# Interface mutations in a minibinder against a DUF3617 protein

The target was a DUF3617 domain-containing protein from Pseudoalteromonas.

Target sequence: MKYFALIATISISNLAAAQGEVAAKWQLGQYAVSIGEKCVITVSTPASKEIIANGFNNDKACKVAYLAQTNIPNAYVIGGGHILIVEQQTIQSKSCRRVSTALYLPTDGQAALSSAQIESGNCDGHIEPNGAMYLISALQNPV

Starting binder sequence: MTKKEEKISKEIKDLIIKYWFESDAKGNKEIKKNVEKFRKSKNMRQLSALIEFLPNFLEELTGEQKEAYKEIIKLYKKLQ

Computed backbone of the complex, before any changes:
């Protein structure tokens, strides 16, 4: 019933290599998304392959955000495509901070990364609804 | 884009700003800056994506946000 029940539309390899591995891939509609070293995000379709510019920091790893204590990506299906939350985590002592943004994967058009970020003082769970709205409101317009 | 469509789009964005962004924007200069970019944007694909995203959180909206959502949908139908 809730949006998160639609996560079943996301094809995730459940092989041991996909859980916590840097080279994991996610299928979101026509898109295959992979995240490599130094937050290199590769987005491909049958027709094209694109490297998305790192919107965080060029030297730190990033990952797809997951729902707390699961391997389910924090992703949303919308009428015009998919939204995938991507983040960089920093663990200091006994706390975890994250900076999150949104990757838009439209059914028609080009993938785009939000120009906004949200910082959280914890690394668990989905981002707050107002935060998600904010990230989407800052999706860059392909010109 | 007609002048009528721009007016309706601005009304929708004003509701989104007021009920989802304004409180945080008052306390954060970066959010305020990005909200102003959103206010001035003419990107209809971005606006449609945002409106169609809202149903994912309907159970988490405040009463004021739910009422704003109803008005947003009413206005959005005028753009269709």
């Amino acid at each position: 019933m809730k949006y998160f029940a639609l996560i079943a539309t996301i094809s995730i390899s459940n092989l041991a290599a996909a859980q916590g591995e840097v080279a994991a891939k996610w299928q979101l509609g026509q898109y295959a998304v992979s995240i490599g070293e130094k937050c290199v995000i590769t987005v491909s379709t049958p027709a094209s392959k694109e490297i998305i510019a790192n919107g965080f920091n060029n030297d730190k790893a990033c990952k797809v955000a997951y729902l707390a204590q699961t391997n389910i990506p924090n992703a949303y299906v919308i009428g015009g495509g998919h939204i995938l939350i991507v983040e960089q985590q920093t663990i200091q002592s006994k706390s975890c901070r994250r900076v999150s943004t949104a990757l838009y994967l439209p059914t028609d058009g080009q993938a785009a990364l939000s120009s906004a970020q949200i910082e959280s003082g914890n690394c668990d769970g989905h981002i707050e609804p107002n935060g998600a709205m904010y990230l989407i409101s800052a999706l860059q317009n392909p010109v | 884009m007609t002048k009528k469509e721009e007016k309706i789009s601005k009304e929708i964005k004003d509701l989104i700003i007021k009920y989802w962004f304004e409180s945080d924007a008052k306390g954060n200069k970066e959010i305020k800056k990005n909200v102003e970019k959103f206010r001035k944007s003419k990107n209809m694909r971005q606006l449609s994506a945002l409106i169609e995203f809202l149903p994912n959180f309907l159970e988490e909206l405040t009463g004021e946000q739910k009422e704003a959502y109803k008005e947003i949908i009413k206005l959005y139908k005028k753009l269709q």

All structures and binding outcomes described here came from a prediction model and were not measured.

## Binder helices 1 and 2 along the target helix

Trial 1 introduced F38L into helix 2 of the starting binder, which served as the first template, the running best against which a mutation was compared. The variant ranked about level with it. F38 had rested against target S137, whereas the smaller leucine only grazed that residue, suggesting that the contact made by the ring contributed little. F38 was retained.

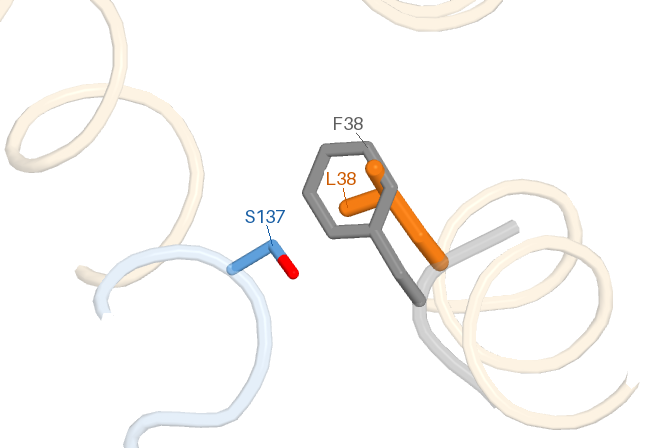
Binder mutation F38L beside target S137, with the old side chain in gray, the new one in orange and the target in blue. The close-ups each come from a single predicted structure, whose polar contacts are dashed; some don't hold up in repeat predictions, and the text doesn't count them.

Trial 2, F21Y in binder helix 1, was strongly disfavored by the calculation. F21 had lain against M133, Y134 and S137 on the target helix, but with tyrosine the binder could not be placed reliably. The added hydroxyl may have been hard to accommodate against this largely nonpolar patch, although there was no dependable structure to confirm this. The mutation was dropped.

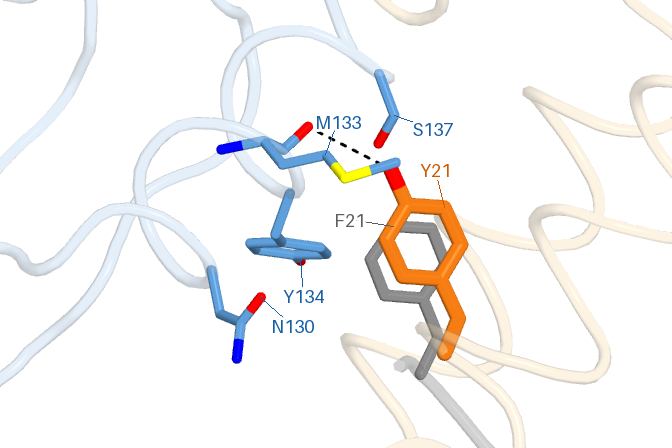
Binder mutation F21Y with target N130, M133, Y134 and S137.

In trial 3, D24L in helix 1 gave a predicted gain. The aspartate had made no consistent contact with the target, while leucine settled against target N130 and Y134. Hydrogen bonds also appeared elsewhere: a backbone bond between binder W20 and target N130, and another from binder E60 to target H126. Replacing a short, charged side chain with a hydrophobic one probably extended the packing around the Y134 ring. The D24L variant became the template.

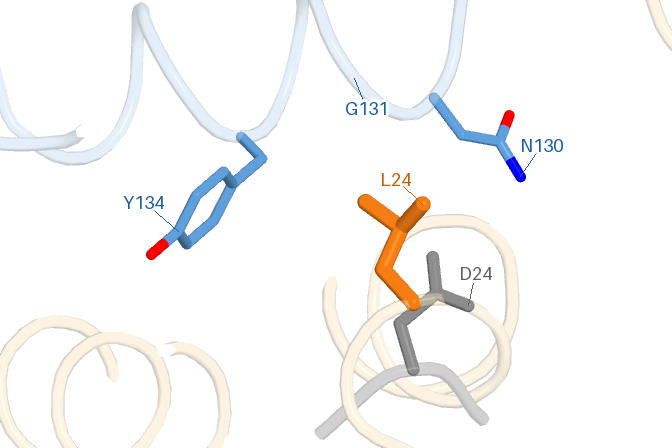
Binder mutation D24L with target N130, G131 and Y134.

## Around target M133 and Y134

Trial 4 placed L54I in binder helix 3 and left predicted affinity essentially unchanged. Both leucine and isoleucine touched target M133. The flexible methionine side chain could apparently accept either branching pattern in a hydrophobic partner of this size. The template kept L54.

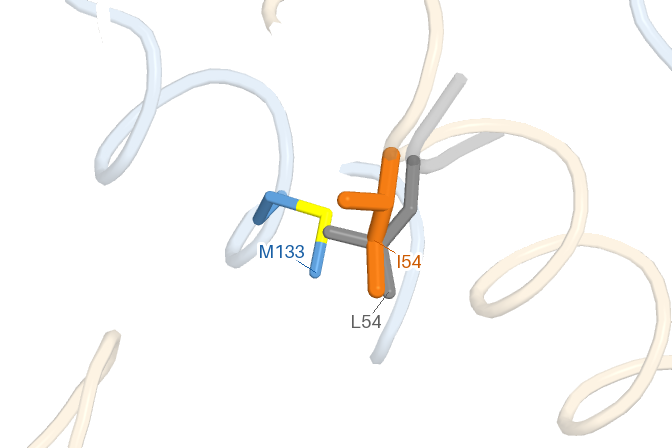
Binder mutation L54I beside target M133.

Trial 5, E30I in helix 2, was also neutral in the calculation. Glutamate had only brushed target Y134, and isoleucine did no more. Unlike the mutation at binder position 24, this exchange of an acidic residue for a hydrophobic one created no substantial contact, and it was not carried forward.

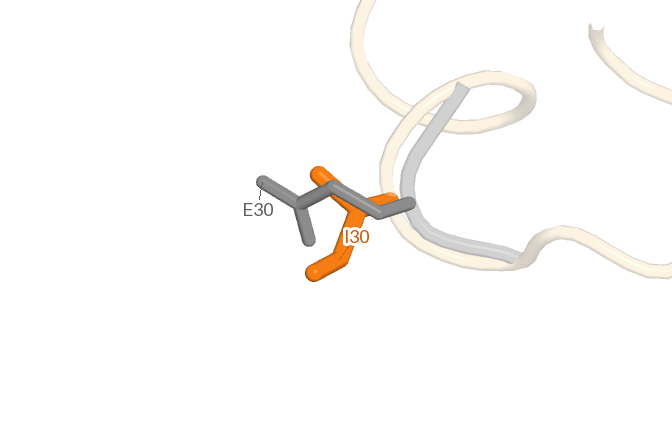
Binder mutation E30I, with no target residue near enough to be drawn.

In trial 6, F21L in helix 1 ranked about the same as the template. Leucine preserved the contacts with target M133 and Y134 but no longer reached S137. Elsewhere, binder I16 met target M133 and binder L24 met target I118, while binder F57 parted from target A132. Taken with F21Y, this suggested that nonpolar character mattered more at position 21 than an aromatic ring. F21 stayed in the template.

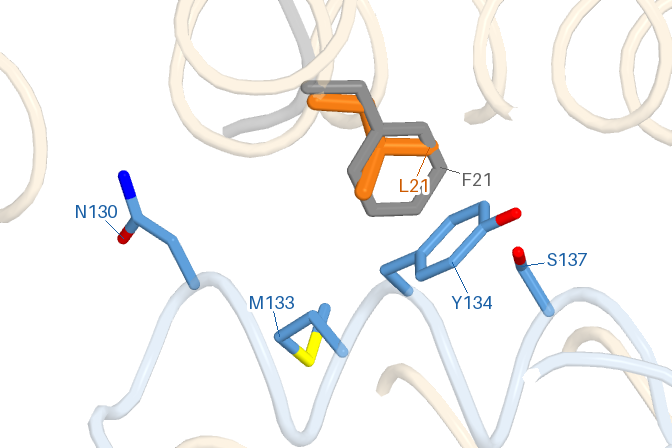
Binder mutation F21L with target N130, M133, Y134 and S137.

## Binder helix 3 near target I136 and S137

Trial 7 introduced Q46I in helix 3, which was predicted to improve binding. Glutamine had touched target S137 and formed hydrogen bonds to the backbone of S137 and L139. Isoleucine stayed against S137 without those bonds, and binder F57 lost its contact with target A132. The contacts alone did not explain the gain. The hydrogen bonds may have offered little over bonding to water, so that a less flexible, nonpolar side chain was preferable. Q46I joined D24L in the template.

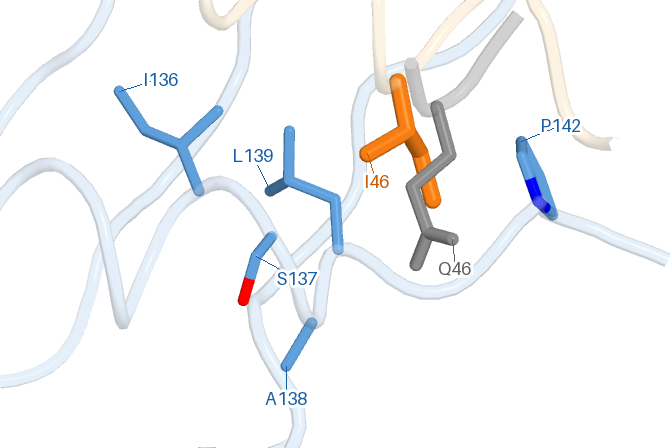
Binder mutation Q46I with target I136, S137, A138, L139 and P142.

A49V, one turn further along helix 3, produced no clear predicted change in trial 8. Alanine had made only glancing contact with target I78 and I136. Valine fitted against both and also reached target I83 and Y104. A nonpolar side chain suited these neighbors chemically, yet the broader contact did not raise the ranking, and A49 was kept.

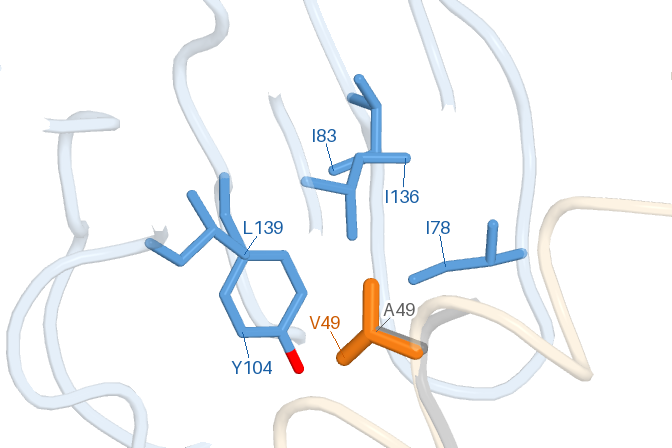
Binder mutation A49V with target I78, I83, Y104, I136 and L139.

Trial 9, L50D in helix 3, brought a large predicted loss. Leucine had covered target M133, I136 and S137, whereas aspartate held no lasting contact. The binder shifted on the target, binder W20 lost both its packing and its backbone hydrogen bond with target N130, and binder F57 left target H126. The likely cause was the cost of burying a carboxylate against methionine and isoleucine. The template was unchanged.

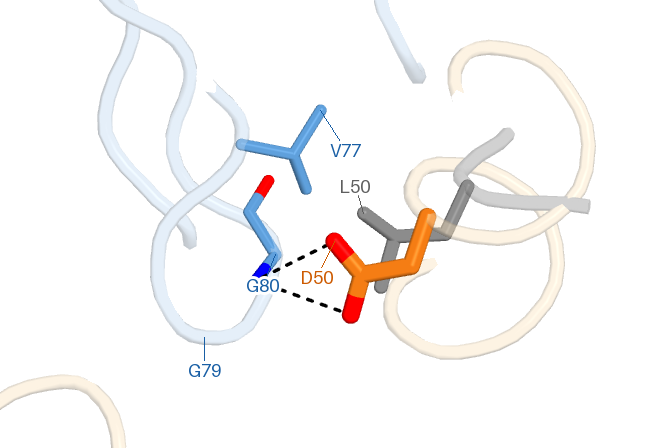
Binder mutation L50D with target V77, G79 and G80, the old binder superimposed on the new pose.

In trial 10, L50I at the same position ranked level with the template. Isoleucine reproduced the contacts of leucine with target M133, I136 and S137. The two mutations together implied that this site needed a hydrophobic side chain but allowed some freedom in its shape. L50 was retained.

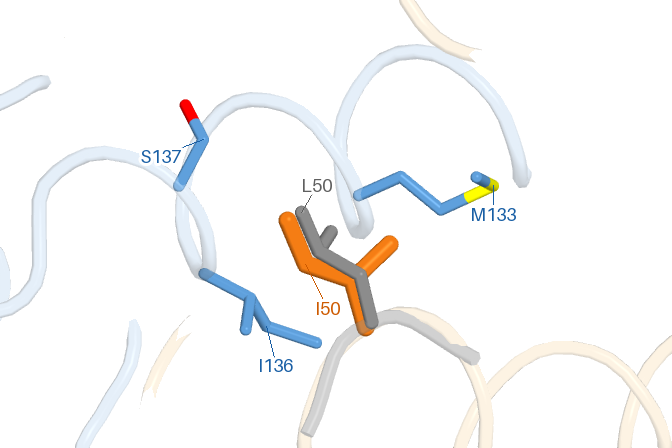
Binder mutation L50I with target M133, I136 and S137.

## The helix 2 edge and the helix 3 face toward target I78

Trial 11 placed E30W in helix 2, and the variant ranked far lower. Glutamate had sat at the fringe of target Y134, while tryptophan lay against target I72 in an altered binding orientation. The backbone hydrogen bond between binder W20 and target N130 disappeared, as did the contacts of binder N56 with target Y76 and binder F57 with target H126. Because isoleucine had been tolerated here on an earlier template, hydrophobicity alone seemed an unlikely cause. The longer reach of tryptophan may have encouraged a competing arrangement. E30W was not adopted.

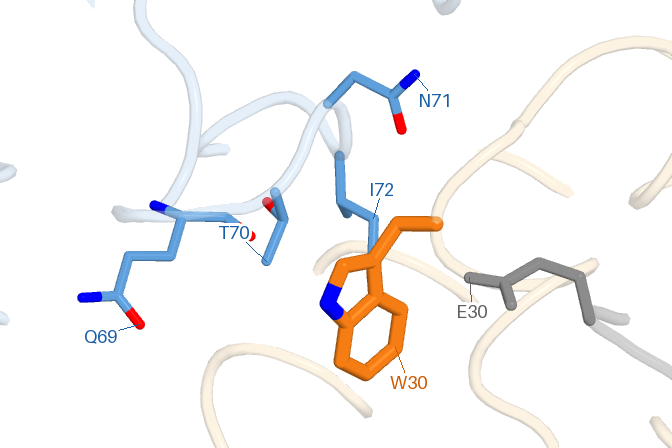
Binder mutation E30W with target Q69, T70, N71 and I72, the old binder superimposed on the new pose.

With F53W in helix 3, predicted affinity was much lower in trial 12. F53 had nestled among target Y76, I78, I83, A132, M133 and I136. Tryptophan kept most of these neighbors but exchanged I136 for P129. Binder V35 and I46 gained contacts with target Y134 and V143, respectively, but binder N56 separated from target Y76, and target H126 lost both its contact with binder F57 and its hydrogen bond to binder E60. The larger ring probably fitted this hydrophobic pocket only at the expense of nearby interactions. F53 remained in place.

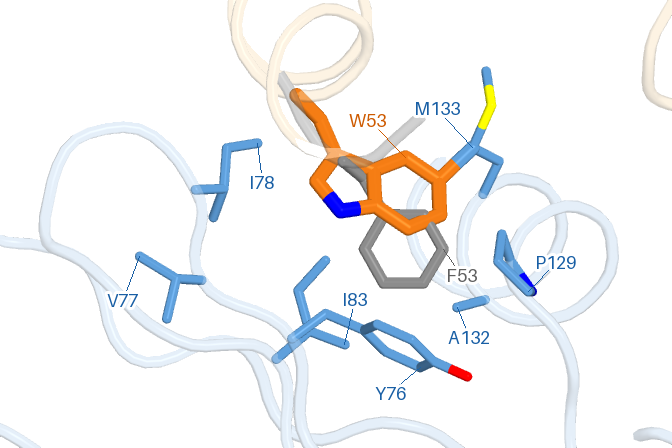
Binder mutation F53W with target Y76, I78, I83, P129, A132 and M133.

Trial 13, F38R in helix 2, was predicted to impair binding. Arginine maintained the contact that phenylalanine had made with target S137, added a hydrogen bond to its backbone and reached target A138. Binder S23 also gained a hydrogen bond to target N130, and binder F57 touched target A132 again. These additions did not account for the loss. Since leucine had been neutral here, one possibility was that partly burying a charge cost more than the new bonds returned. The mutation was set aside.

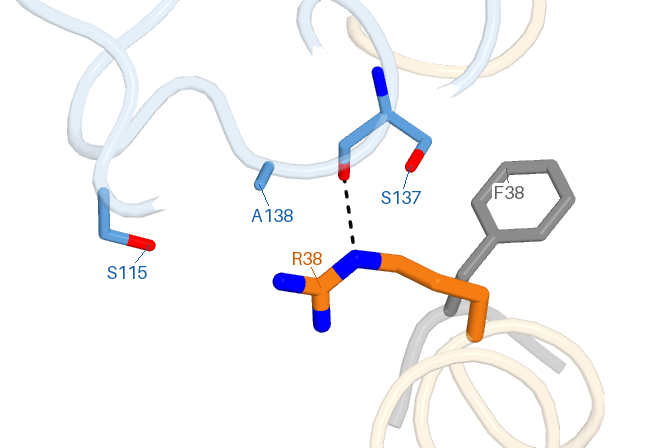
Binder mutation F38R with target S115, S137 and A138.

In trial 14, E52W in helix 3 was disfavored by the calculation. Glutamate had lain along target I78 and formed a hydrogen bond to the backbone of G79 in the same loop. Tryptophan merely leaned on G79, and the contacts of binder N56 with target Y76 and binder F57 with target H126 were lost. The loop backbone appeared better served by a slender hydrogen bond acceptor than by a bulky ring, and the template kept E52.

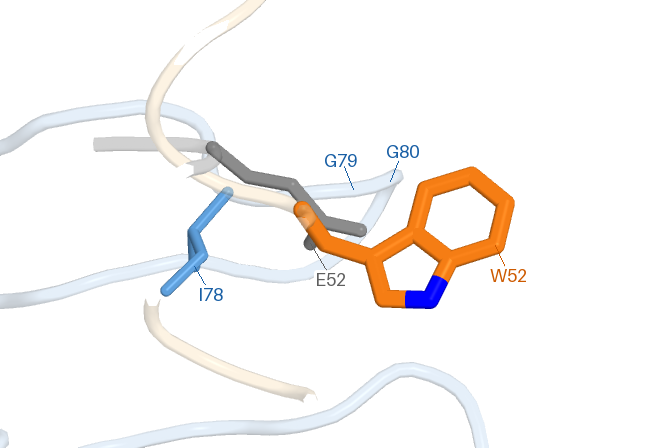
Binder mutation E52W with target I78, G79 and G80.

Trial 15 introduced E30M in helix 2 and gave a large predicted loss. The marginal contact of glutamate with target Y134 gave way to a methionine with no stable partner. The binder moved, breaking the packing and backbone hydrogen bond between its W20 and target N130, and parting its N56 from target Y76. Both long hydrophobic side chains at position 30 had thus displaced the binder, whereas compact isoleucine had not, although the local contacts did not reveal why. E30 was retained.

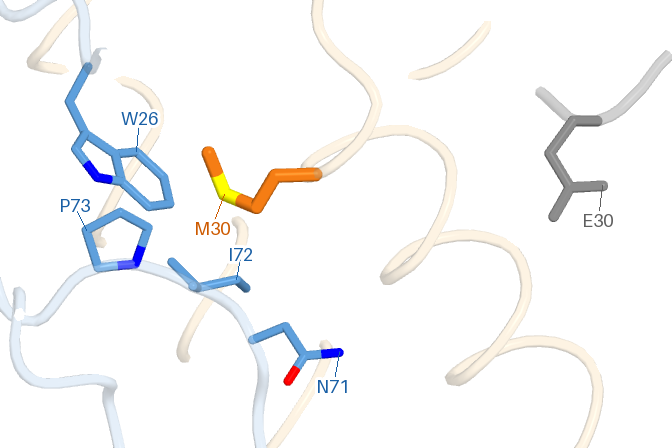
Binder mutation E30M with target W26, N71, I72 and P73, the old binder superimposed on the new pose.

## Binder aromatic residues surrounding target M133

Trial 16, W20F in helix 1, was neither favored nor disfavored by the calculation. Phenylalanine preserved the contact with target M133 and the backbone hydrogen bond with target N130, but no longer packed against N130. Binder S23 formed a hydrogen bond to that asparagine, binder L24 and I46 reached target I118 and L139, respectively, and binder E60 lost contact with target P129. These small adjustments may have offset one another, leaving the smaller ring adequate. W20 stayed in the template.

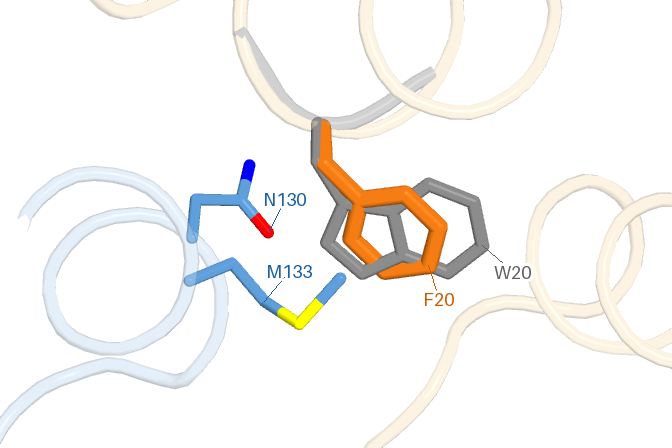
Binder mutation W20F with target N130 and M133.

In trial 17, F53R in helix 3 ranked far below the template. Phenylalanine had occupied the pocket between target Y76, I78 and I83 and the helical residues A132, M133 and I136. With arginine, the model found no dependable binding arrangement. A long, charged side chain was presumably ill suited to this nonpolar site, and together with F53W the result suggested constraints on both size and polarity. The mutation was discarded.

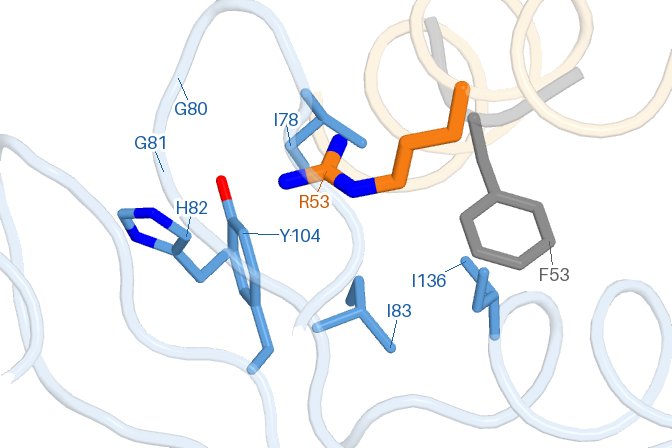
Binder mutation F53R with target I78, I83, Y104 and I136, the variant superimposed on the template's pose.

Trial 18, F21N in helix 1, was predicted to impair binding severely. Phenylalanine had contacted target M133, Y134 and S137, whereas the placement of the asparagine variant was too uncertain for contacts to be assigned. Tyrosine and asparagine differ greatly in size but both carry a polar group, while the tolerated leucine does not. The simplest reading was that position 21 needed a wholly nonpolar side chain. F21N was not carried forward.

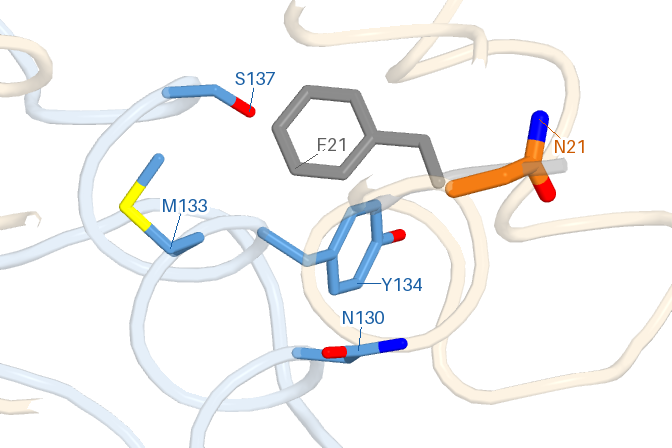
Binder mutation F21N with target N130, M133, Y134 and S137, the variant superimposed on the template's pose.

## The interface as a whole

The best design carried D24L and Q46I. It ranked far higher than the starting binder, and its interface was predicted with confidence.

Final binder sequence: MTKKEEKISKEIKDLIIKYWFESLAKGNKEIKKNVEKFRKSKNMRILSALIEFLPNFLEELTGEQKEAYKEIIKLYKKLQ

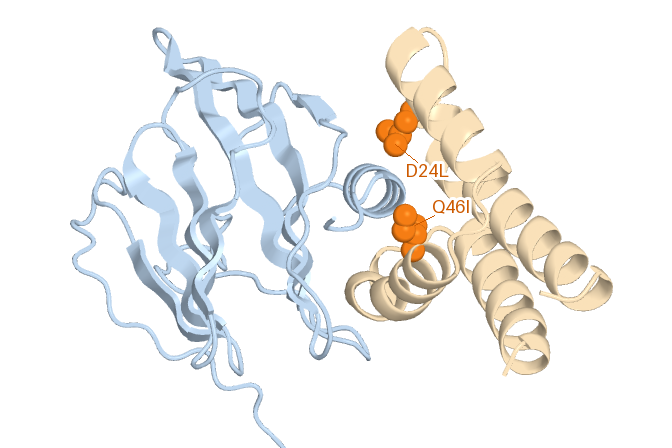
The final complex, with the target in pale blue, the binder in pale orange and the mutated side chains L24 and I46 as orange spheres.

The predictions favored a binder that enclosed the target helix from P129 to S137 in hydrophobic side chains, with binder positions 21, 50 and 53 appearing to carry the interface. Position 21 accepted phenylalanine or leucine, and position 50 leucine or isoleucine, while position 53 preferred phenylalanine to both alternatives tried. An aromatic residue at binder position 20 and leucine or isoleucine at 54 completed the cover over target M133. The predicted gains came from aliphatic residues beside this core: leucine at 24, against target N130 and Y134, and isoleucine at 46, against target S137.

Around the core, the favored design kept a hydrogen bond from binder E52 to the backbone of target G79. Binder N34, N56, E60 and Q65 bonded to target Y134, V77, H126 and N130, respectively, although these positions were not mutated.

The calculation disfavored polar groups at binder position 21, the charged residues tried at 38, 50 and 53, tryptophan at 52 and 53, and long hydrophobic side chains at 30. Extra contacts alone, as with A49V and F38R, did not bring a predicted gain. Overall, the predictions favored nonpolar side chains of fitting size along the target helix, with the contacts to the neighboring target loops at Y76 to G79 and H126 left intact.